Mutating an antibody against a Moraxella atlantae deaminase

Target, a deaminase from Moraxella atlantae: MNFMQYAYEVSKQSTCLKRRVGCVVVKDNIVISIGFNHGYDEVCHCDMNNKNPHVLHAEEMALKDIDSADSIYVTYKPCDKCMLIIQSKGIKNVYYK

Starting antibody Fv, numbered sequentially along each chain: VH: QVQLVQSGAEVKKPGSSVKVSCKASGGTLSNLVISWVRQAPGQGLEWMGWIFAFLNIANYAQKFQGRVIITADESSNTAYMELNSLKSEDTAVYYCAKGPNPSLGGRSMHLHGYLDIWGQGTMVTVSS VL: DIVLTQTPLSLPVSLGDQASISCRSSQSLLRSSGNNYLHWYLQKPGQSPKLLIYKASNRFSGVPDRFSGSGSGTDFTLKISRVEAEDLGVYFCSQSGVHFPPTFGAGTKLELK

Predicted complex (target, then binder):
């Protein structure tokens, strides 16, 4: 199974009905981390003390405690903020779609 | 609290295969990372591979690549480790163990962290 | 692969003694988050290993406070302030979450004199 296919399987864990995004982070041909977005349901499950809940992107979840990796596979094009995070981890190969 | 219960001891001939089961109780396997670790008699611990059960994503130590197959069956809440082409050097106690529970809400999901709950072990003896 | 070197390999003690076990990693286990991905397990005779300390210094649930872990980077220590009979067995350090594959030290046998 290729790594993009793994990212699609991870995306099935997302509770967002509009766009389910999955992400896998790879080092030395090993999946070392995964992430999926909390899109639509985060309003229902988010911190109600803050009326503007933070949406966690698949990439942010997957990269949180990662210092370096070789590649990242995402089922949807990363936004500009996520691209900066990916670059900050020294990840040279970014695959999406 | 999750508990991991393994299948019973097995005696095998060289060249055969063994499939050890690891059933989770007190929680669902579907959100767990399950590792397989073995210990030859009088020896230390050796990591064989892991699986993120609800994704069926498995990774193997290079030493076992091509001989080990790790799977999970969500309907029976059971993980499996199959080791093929057995040799006498494969005589060992085989453990399954779980990693920390992943959580929603932005925490990192590292697939090969520490092992907080271990099964009781399955002795596999390979002899002619 | 990351090599974890435990010293001593055998540690004879009397009950009530303090005990100290060292684990040295061939590469740093420190992440930029400040987490050290070094863990300690105890295997009592005839039993499966049990987690004692995770991420260098965090006691796992149910582990008595006489166990403490310290260290950072490449050098780590497990201490037992007052050894009890139930503490006897083999102690393993392990690294995971930084380098693949996960690896274990050779073990330190804590045994009565």
């Amino acid at each position: 199974m290729n790594f993009m296919q793994y990212a699609y399987e991870v995306s099935k864990q997302s509770t967002c009905l509009k766009r389910r995004v999955g992400c896998v982070v790879v080092k030395d041909n090993i999946v070392i981390s995964i992430g999926f977005n909390h899109g639509y349901d985060e309003v229902c499950h988010c911190d109600m003390n803050n009326k503007n809940p933070h949406v966690l992107h698949a990439e942010e979840m997957a990269l949180k405690d990662i210092d370096s990796a070789d590649s990242i596979y995402v089922t949807y094009k990363p936004c500009d903020k996520c691209m900066l995070i990916i670059q900050s981890k020294g990840i040279k190969n970014v695959y999406y779609k | 609290q999750v508990q991991l219960v393994q299948s019973g001891a097995e005696v095998k001939k060289p060249g055969s295969s063994v499939k050890v089961s690891c059933k989770a109780s007190g929680g669902t396997l579907s959100n767990l990372v399950i590792s397989w670790v073995r210990q030859a008699p009088g020896q230390g611990l050796e990591w064989m591979g892991w699986i993120f059960a609800f994704l069926n994503i498995a990774n193997y130590a290079q030493k076992f690549q091509g001989r080990v197959i790790i799977t999970a069956d969500e309907s029976s809440n059971t993980a499996y480790m199959e080791l093929n082409s057995l040799k006498s050097e494969d005589t060992a106690v085989y453990y399954c163990a779980k990693g920390p529970n992943p959580s929603l809400g932005g925490r990192s999901m590292h697939l090969h962290g520490y092992l907080d709950i271990w099964g009781q072990g399955t002795m596999v003896t390979v002899s002619s | 692969d990351i090599v974890l070197t435990q010293t001593p390999l055998s540690l004879p003690v009397s009950l009530g003694d303090q005990a100290s076990i060292s684990c040295r990693s061939s590469q740093s286990l420190l992440r930029s988050s400040g987490n050290n991905y070094l863990h300690w397990y105890l295997q009592k005779p005839g039993q499966s290993p049990k987690l004692l300390i995770y991420k260098a210094s965090n006691r796992f649930s149910g582990v008595p406070d006489r166990f403490s872990g310290s260290g950072s980077g490449t050098d780590f220590t497990l201490k037992i302030s007052r050894v009890e009979a139930e503490d006897l067995g083999v102690y393993f350090c392990s690294q995971s979450g930084v380098h693949f594959p996960p690896t274990f030290g050779a073990g330190t046998k804590l045994e009565l004199k």

All structures and outcomes here are computed rather than measured, and real binding may differ.

1. What does heavy-chain Leu55→Asn in CDR-H2 do? Prediction: The mutation is predicted to destabilize the complex severely. Leucine rests against Glu9 and Val10 on a target helix, whereas the asparagine variant cannot be placed on the target with confidence. A small polar amide is probably a poor substitute for that hydrophobic contact, and leucine stays.

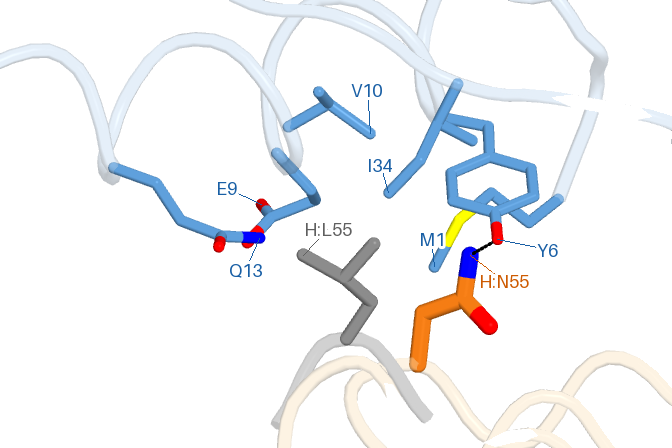
Heavy-chain Leu55→Asn near target Tyr6, Glu9 and Val10, with the old side chain gray, the new one orange and target residues blue. The close-ups each come from a single predicted structure, whose polar contacts are dashed; the text follows the consensus of the predictions, so the two can differ.

2. How does heavy-chain Ser108→Arg in CDR-H3 fare? Prediction: Affinity is expected to stay about the same. Serine only grazes target Met61, while arginine brings a positive charge near target Lys64. The pose shifts, adding contacts from heavy-chain Arg107 to target His38 and heavy-chain Leu111 to target Ser33, which may offset the repulsion. The starting design remains the running best.

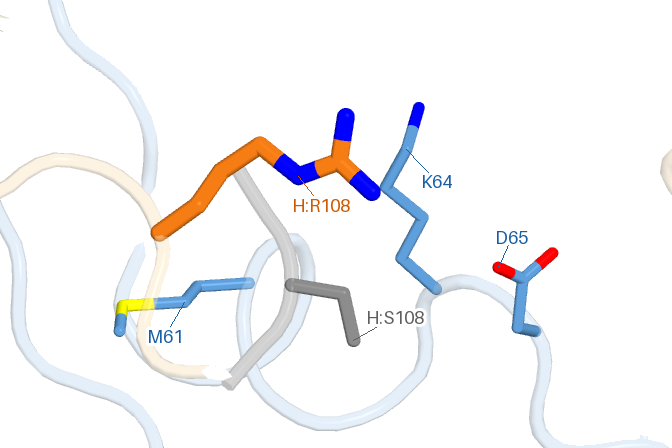
Heavy-chain Ser108→Arg near target Met61 and Lys64, with the old binder laid onto the new pose.

3. What follows from light-chain Arg31→Leu in CDR-L1? Prediction: This mutation is predicted to strengthen binding. Arginine forms a salt bridge with target Asp67 and a hydrogen bond to the backbone of target Asp65. Leucine gives up both and lies against the two aspartates. Exposed salt bridges often contribute little, so a compact side chain covering this loop may be worth more. The variant becomes the running best.

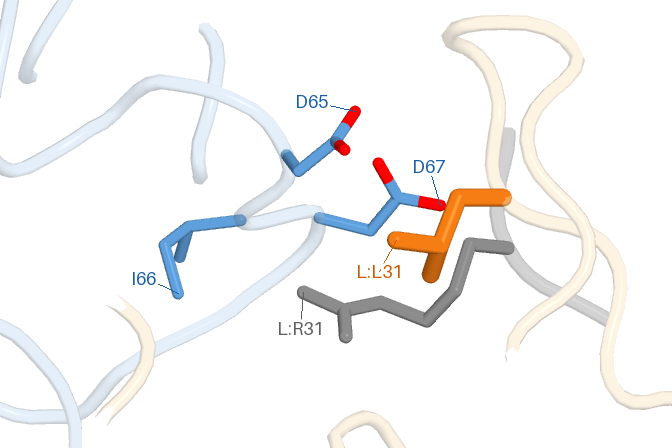
Light-chain Arg31→Leu beside target Asp65, Ile66 and Asp67.

4. Does heavy-chain Ile57→Leu in CDR-H2 matter? Prediction: It is expected to enhance affinity. Both isomers touch target Tyr6 and Val31, so the contacts alone do not explain the gain. Leucine branches farther from the backbone and may fit this hydrophobic patch more comfortably. The mutation joins the running best.

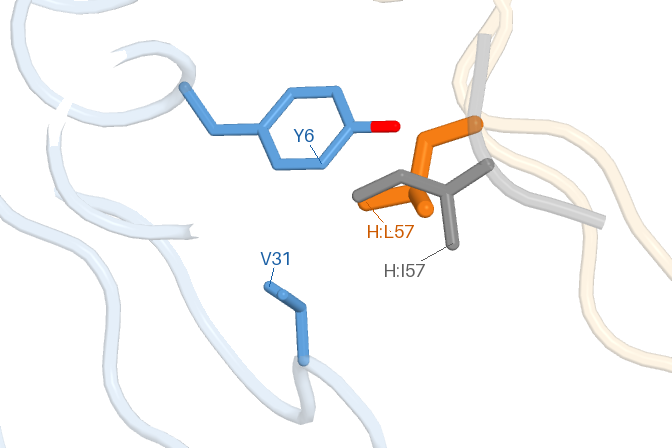
Heavy-chain Ile57→Leu beside target Tyr6 and Val31.

5. What happens with light-chain Ser32→Asp and Tyr37→Arg together? Prediction: The pair is predicted to weaken binding. Ser32 hydrogen-bonds to target Asp67 through both backbone and side chain, whereas aspartate sets like charges side by side. Arg37 replaces tyrosine's hydrogen bond and packing at target Asp65 with a salt bridge and a bond to its backbone. However, light-chain Ser33 and Asn35 lose their bonds to Asp65, and heavy-chain His110 loses one to the target Lys64 backbone. Repulsion and a disturbed network are plausible causes, though neither mutation is isolated. Both are dropped.

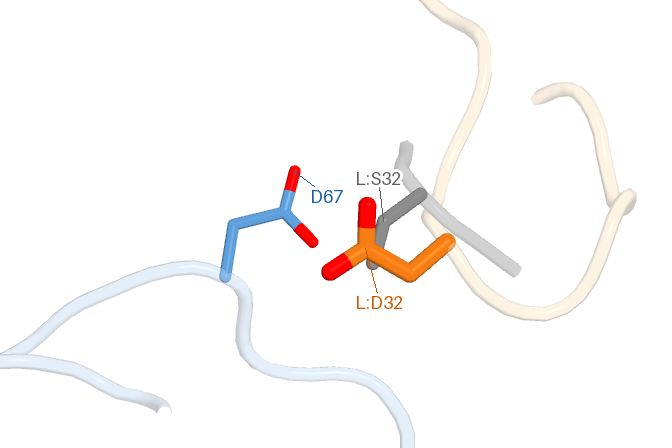
Light-chain Ser32→Asp next to target Asp67.

6. What is the effect of light-chain Phe100→Tyr in CDR-L3? Prediction: The modelled stability of the complex hardly changes. Either ring sits against target Ile30, and the added hydroxyl gains no partner on the target. The running best keeps phenylalanine.

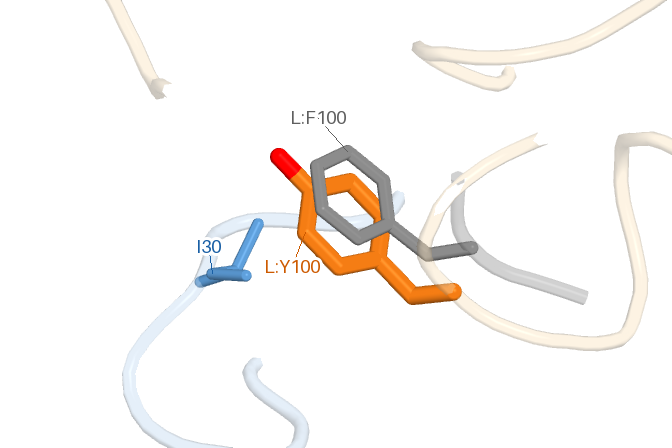
Light-chain Phe100→Tyr beside target Ile30.

7. How does light-chain Leu31→Ile compare? Prediction: Binding is predicted to be about as strong as before. Isoleucine covers target Asp65 and Asp67 just as leucine does, suggesting that this site accepts either branching pattern. Leucine is retained.

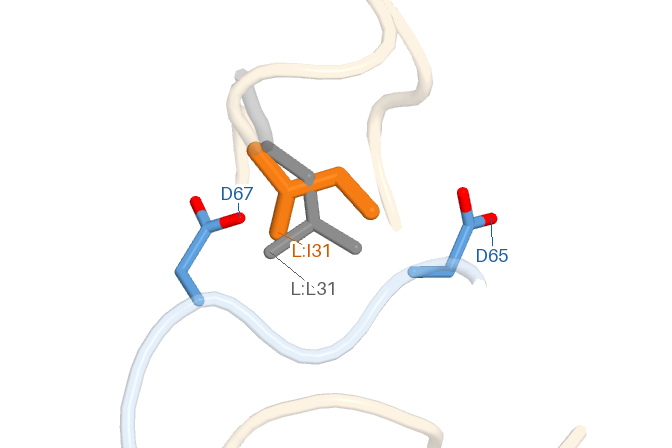
Light-chain Leu31→Ile beside target Asp65 and Asp67.

8. What comes of combining light-chain Asn35→Asp and Phe100→Tyr? Prediction: Together they are expected to reduce affinity. Asn35 hydrogen-bonds to target Asp65, while aspartate confronts it with another negative charge, and light-chain Ser33 also loses its bond there. Some heavy-chain contacts come and go. Tyr100 still touches target Ile30 and makes little difference alone in round 6, so Asp35 is the likely cause. Neither is kept.

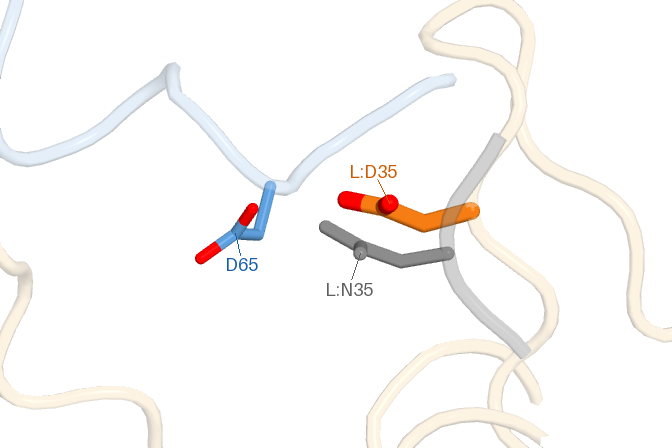
Light-chain Asn35→Asp next to target Asp65.

9. What does heavy-chain Leu55→Tyr do? Prediction: It is predicted to weaken binding greatly. In the running best, leucine meets target Tyr6, Glu9 and Val10. Tyrosine keeps the latter two but loses Tyr6. With asparagine also faring badly, the site seems to need a particular nonpolar shape that a large flat ring cannot supply. Leucine stays.

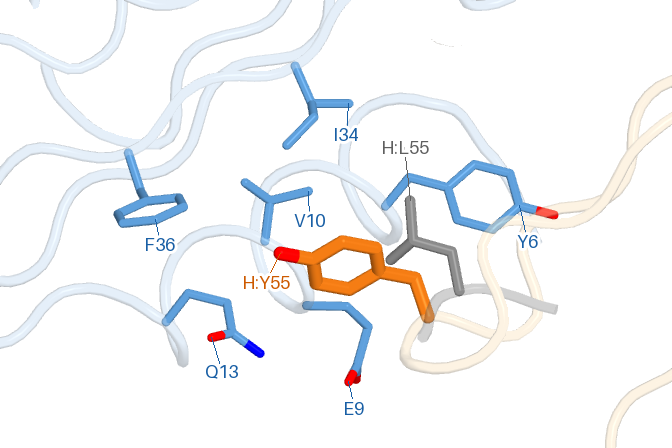
Heavy-chain Leu55→Tyr near target Tyr6, Glu9 and Val10.

10. How does the complex respond to heavy-chain Leu104→Trp in CDR-H3? Prediction: Little change in affinity is expected. Leucine leans on target His38. Tryptophan instead lies against target Phe36, while its backbone hydrogen-bonds to His38. This looks like an even trade, and the mutation is not carried forward.

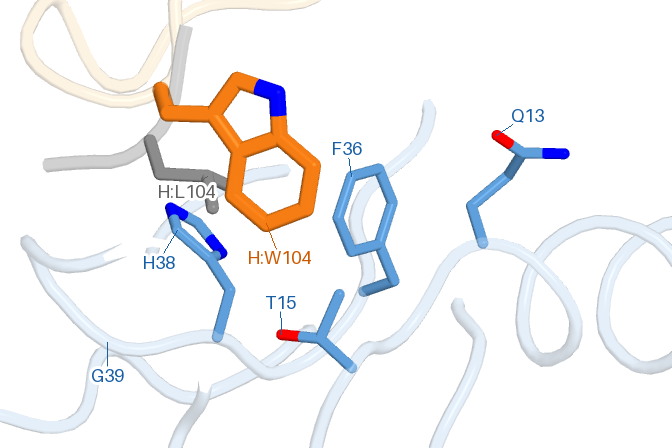
Heavy-chain Leu104→Trp near target Phe36 and His38.

11. What results from heavy-chain Leu111→Gly in CDR-H3? Prediction: The complex is predicted to be about equally stable. Leucine's packing with target Val31 and Ile32 disappears, but glycine makes a backbone-to-backbone hydrogen bond with Ile32. Heavy-chain Arg107 gains a similar bond with target Phe36. Main-chain pairing may make up for the missing side chain. The running best is unchanged.

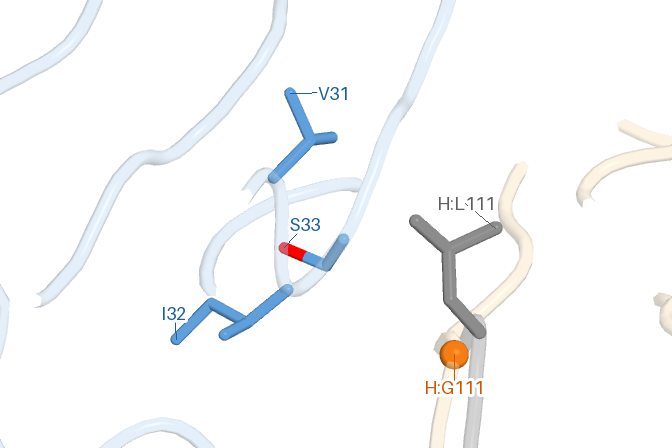
Heavy-chain Leu111→Gly beside target Val31, Ile32 and Ser33.

12. What about heavy-chain Phe54→Met with Met109→Thr? Prediction: These mutations are predicted to stabilize the complex. In CDR-H2, Met54 keeps phenylalanine's contact with target Gln13 but not with Val10. In CDR-H3, Met109 rests on target Ile34 and Met61. Threonine still touches Met61, hydrogen-bonds to target Ser33 through both backbone and side chain, and pairs backbones with Ile34. Heavy-chain His110 also moves its hydrogen bond from the backbone of target Lys64 to that of Asp65. Threonine suits extended backbones, so closer pairing with the target strand may help, but neither mutation is tested alone. Both enter the running best.

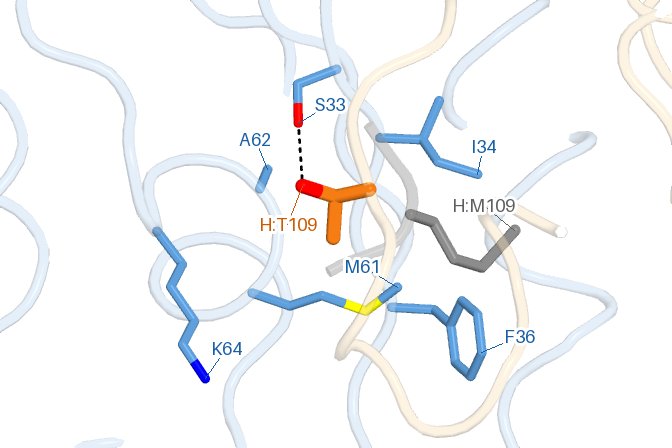
Heavy-chain Met109→Thr near target Ser33, Ile34 and Met61.

13. What is the effect of light-chain Leu31→His? Prediction: Histidine is expected to reduce affinity. It touches target Asp65 and hydrogen-bonds to its backbone, but gives up leucine's contact with Asp67. Light-chain Ser33 and Asn35 lose their bonds to Asp65, and heavy-chain His110 leaves target Ile66. The ring may unsettle its neighbors, and the results with arginine, leucine and isoleucine also suggest an aliphatic preference. Leucine remains.

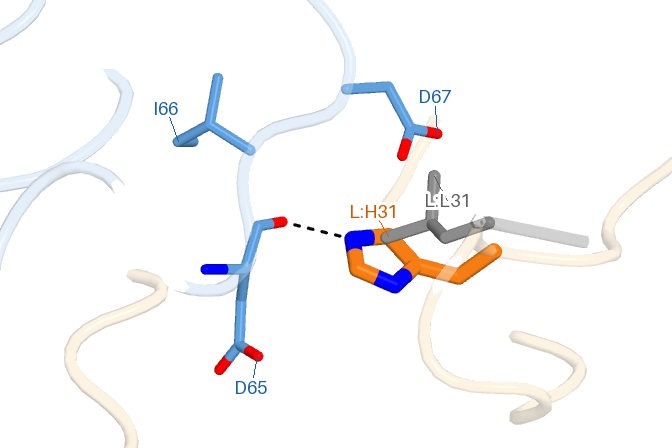
Light-chain Leu31→His beside target Asp65, Ile66 and Asp67.

14. Does heavy-chain Leu55→Ile make a difference? Prediction: The swap is predicted to destabilize the complex, though less than asparagine or tyrosine does. Isoleucine reaches the same target residues, Tyr6, Glu9 and Val10, so the contacts do not account for the loss. Branching next to the backbone may spoil the fit. It is set aside.

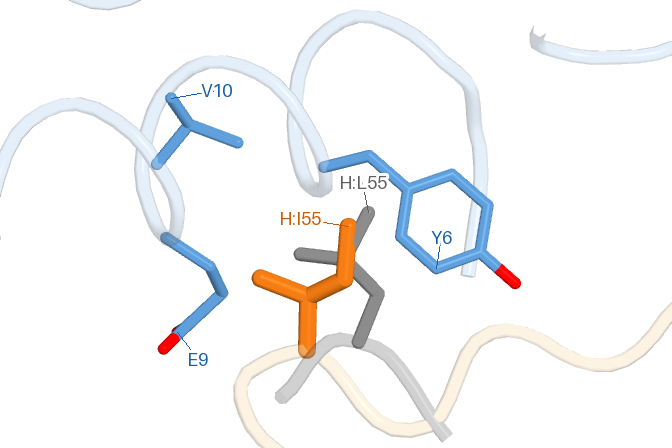
Heavy-chain Leu55→Ile beside target Tyr6, Glu9 and Val10.

15. How do heavy-chain Ser103→Gly and Gly105→Asn in CDR-H3 fare together? Prediction: Computed binding strength stays roughly level. Ser103 brushes target Gln13, Ile34 and Phe36, and glycine is similarly marginal near Phe36 and Met61. Position 105 has no lasting target contact with either residue. Heavy-chain Leu104 picks up target Phe36 without evident benefit, and neither mutation is adopted.

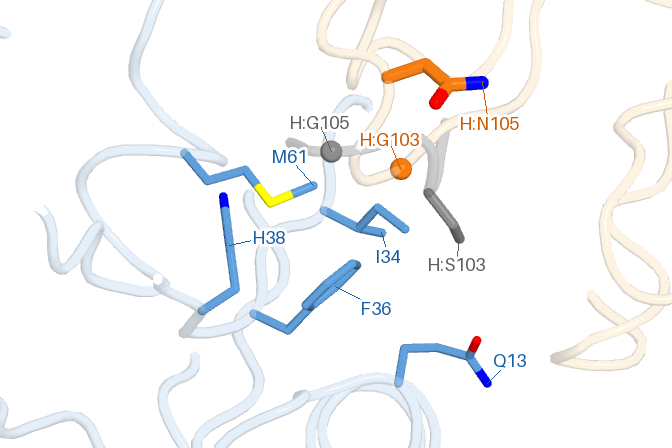
Heavy-chain Ser103→Gly and Gly105→Asn with target Gln13, Ile34, Phe36 and Met61.

16. What follows from heavy-chain His112→Leu in CDR-H3? Prediction: Affinity is expected to be essentially unchanged. Histidine only skims target Ile32, and leucine makes no persistent contact, so there is probably little to lose or gain. Histidine stays.

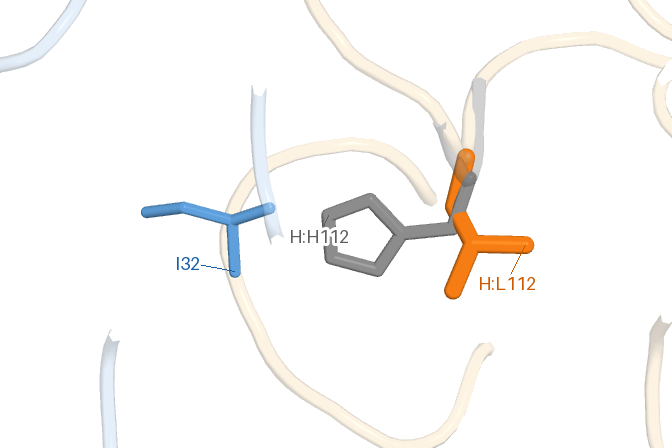
Heavy-chain His112→Leu near target Ile32.

17. What does heavy-chain Ser108→Leu do? Prediction: No real change in binding is predicted. Neither the serine of the running best nor leucine engages the target consistently. Together with round 2, this suggests a tolerant position at the margin of the interface. Serine is retained.

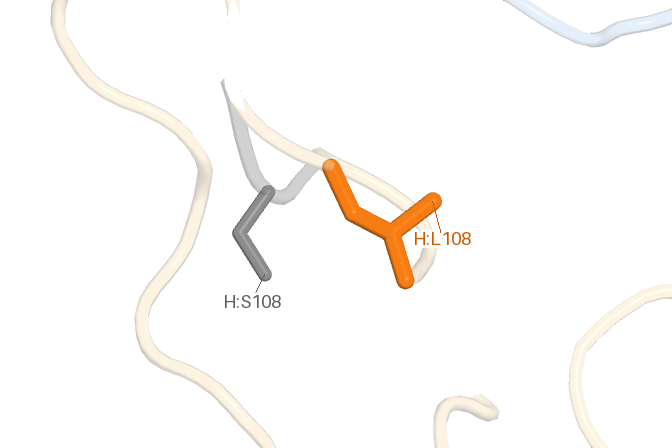
Heavy-chain Ser108→Leu, with no target residue close enough to be drawn.

18. What happens with heavy-chain Phe52→Asn and Ser103→Arg? Prediction: The combination is predicted to weaken binding. Phe52 in CDR-H2 lies against target Ile34, a contact that asparagine loses. Arg103 turns serine's glancing contacts into a hydrogen bond with target Gln13 and packing against Phe36. The lost hydrophobic contact may outweigh these additions, but the two effects cannot be separated. Both mutations are dropped.

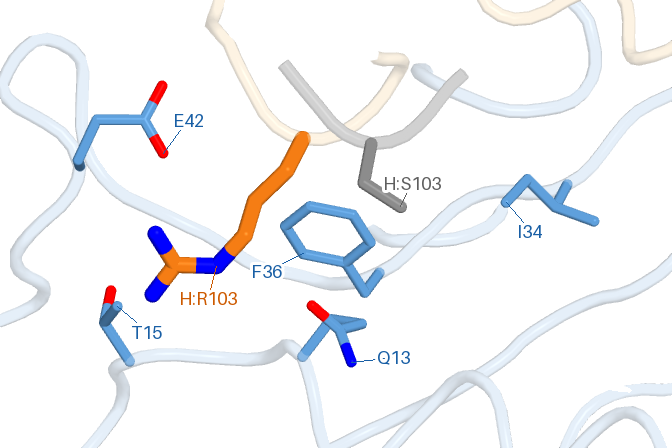
Heavy-chain Ser103→Arg near target Gln13, Ile34 and Phe36.

The best design overall comes from round 12 and carries light-chain Arg31→Leu with heavy-chain Phe54→Met, Ile57→Leu and Met109→Thr. It is predicted to bind far more strongly than the starting antibody, and its interface is modelled with moderate confidence.

Final sequence: VH: QVQLVQSGAEVKKPGSSVKVSCKASGGTLSNLVISWVRQAPGQGLEWMGWIFAMLNLANYAQKFQGRVIITADESSNTAYMELNSLKSEDTAVYYCAKGPNPSLGGRSTHLHGYLDIWGQGTMVTVSS VL: DIVLTQTPLSLPVSLGDQASISCRSSQSLLLSSGNNYLHWYLQKPGQSPKLLIYKASNRFSGVPDRFSGSGSGTDFTLKISRVEAEDLGVYFCSQSGVHFPPTFGAGTKLELK

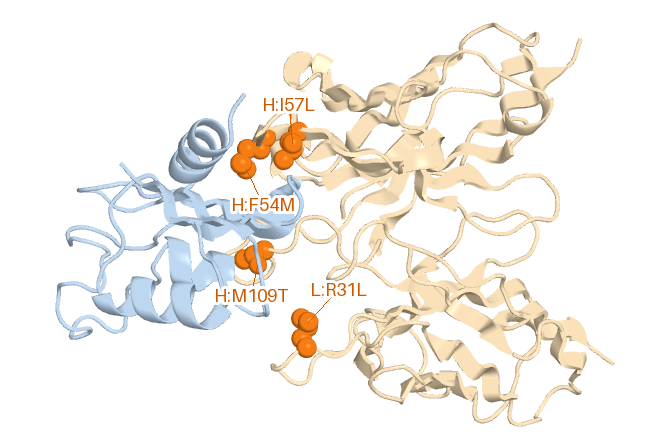
The whole final complex, with the target pale blue, the binder pale orange and side chains that differ from the start as orange spheres.

Against the target's Tyr6, Glu9, Val10 and Val31, the predictions favor well-fitted nonpolar side chains. Heavy-chain position 55 prefers leucine to every alternative tried, and position 57 prefers leucine to isoleucine. The best design also covers target Ile34 with heavy-chain Phe52 and target Ile30 with light-chain Phe100, where tyrosine serves about as well.

Along target Ile32 to Ile34, the favored design pairs backbones through heavy-chain Leu111 and Thr109, with threonine's hydroxyl reaching target Ser33, although its benefit is seen only alongside Met54. The mutations tried at heavy-chain 104, 105, 108 and 112 offer no predicted gain.

At the target's Asp65 and Asp67, the predictions favor leucine or isoleucine at light-chain 31, surrounded by neutral hydrogen bonders: light-chain Ser32, Ser33, Asn35 and Tyr37. They argue against placing negative charge beside these aspartates, disturbing that network for the sake of one new bond, or replacing heavy-chain Leu55 with a polar, aromatic or differently branched residue.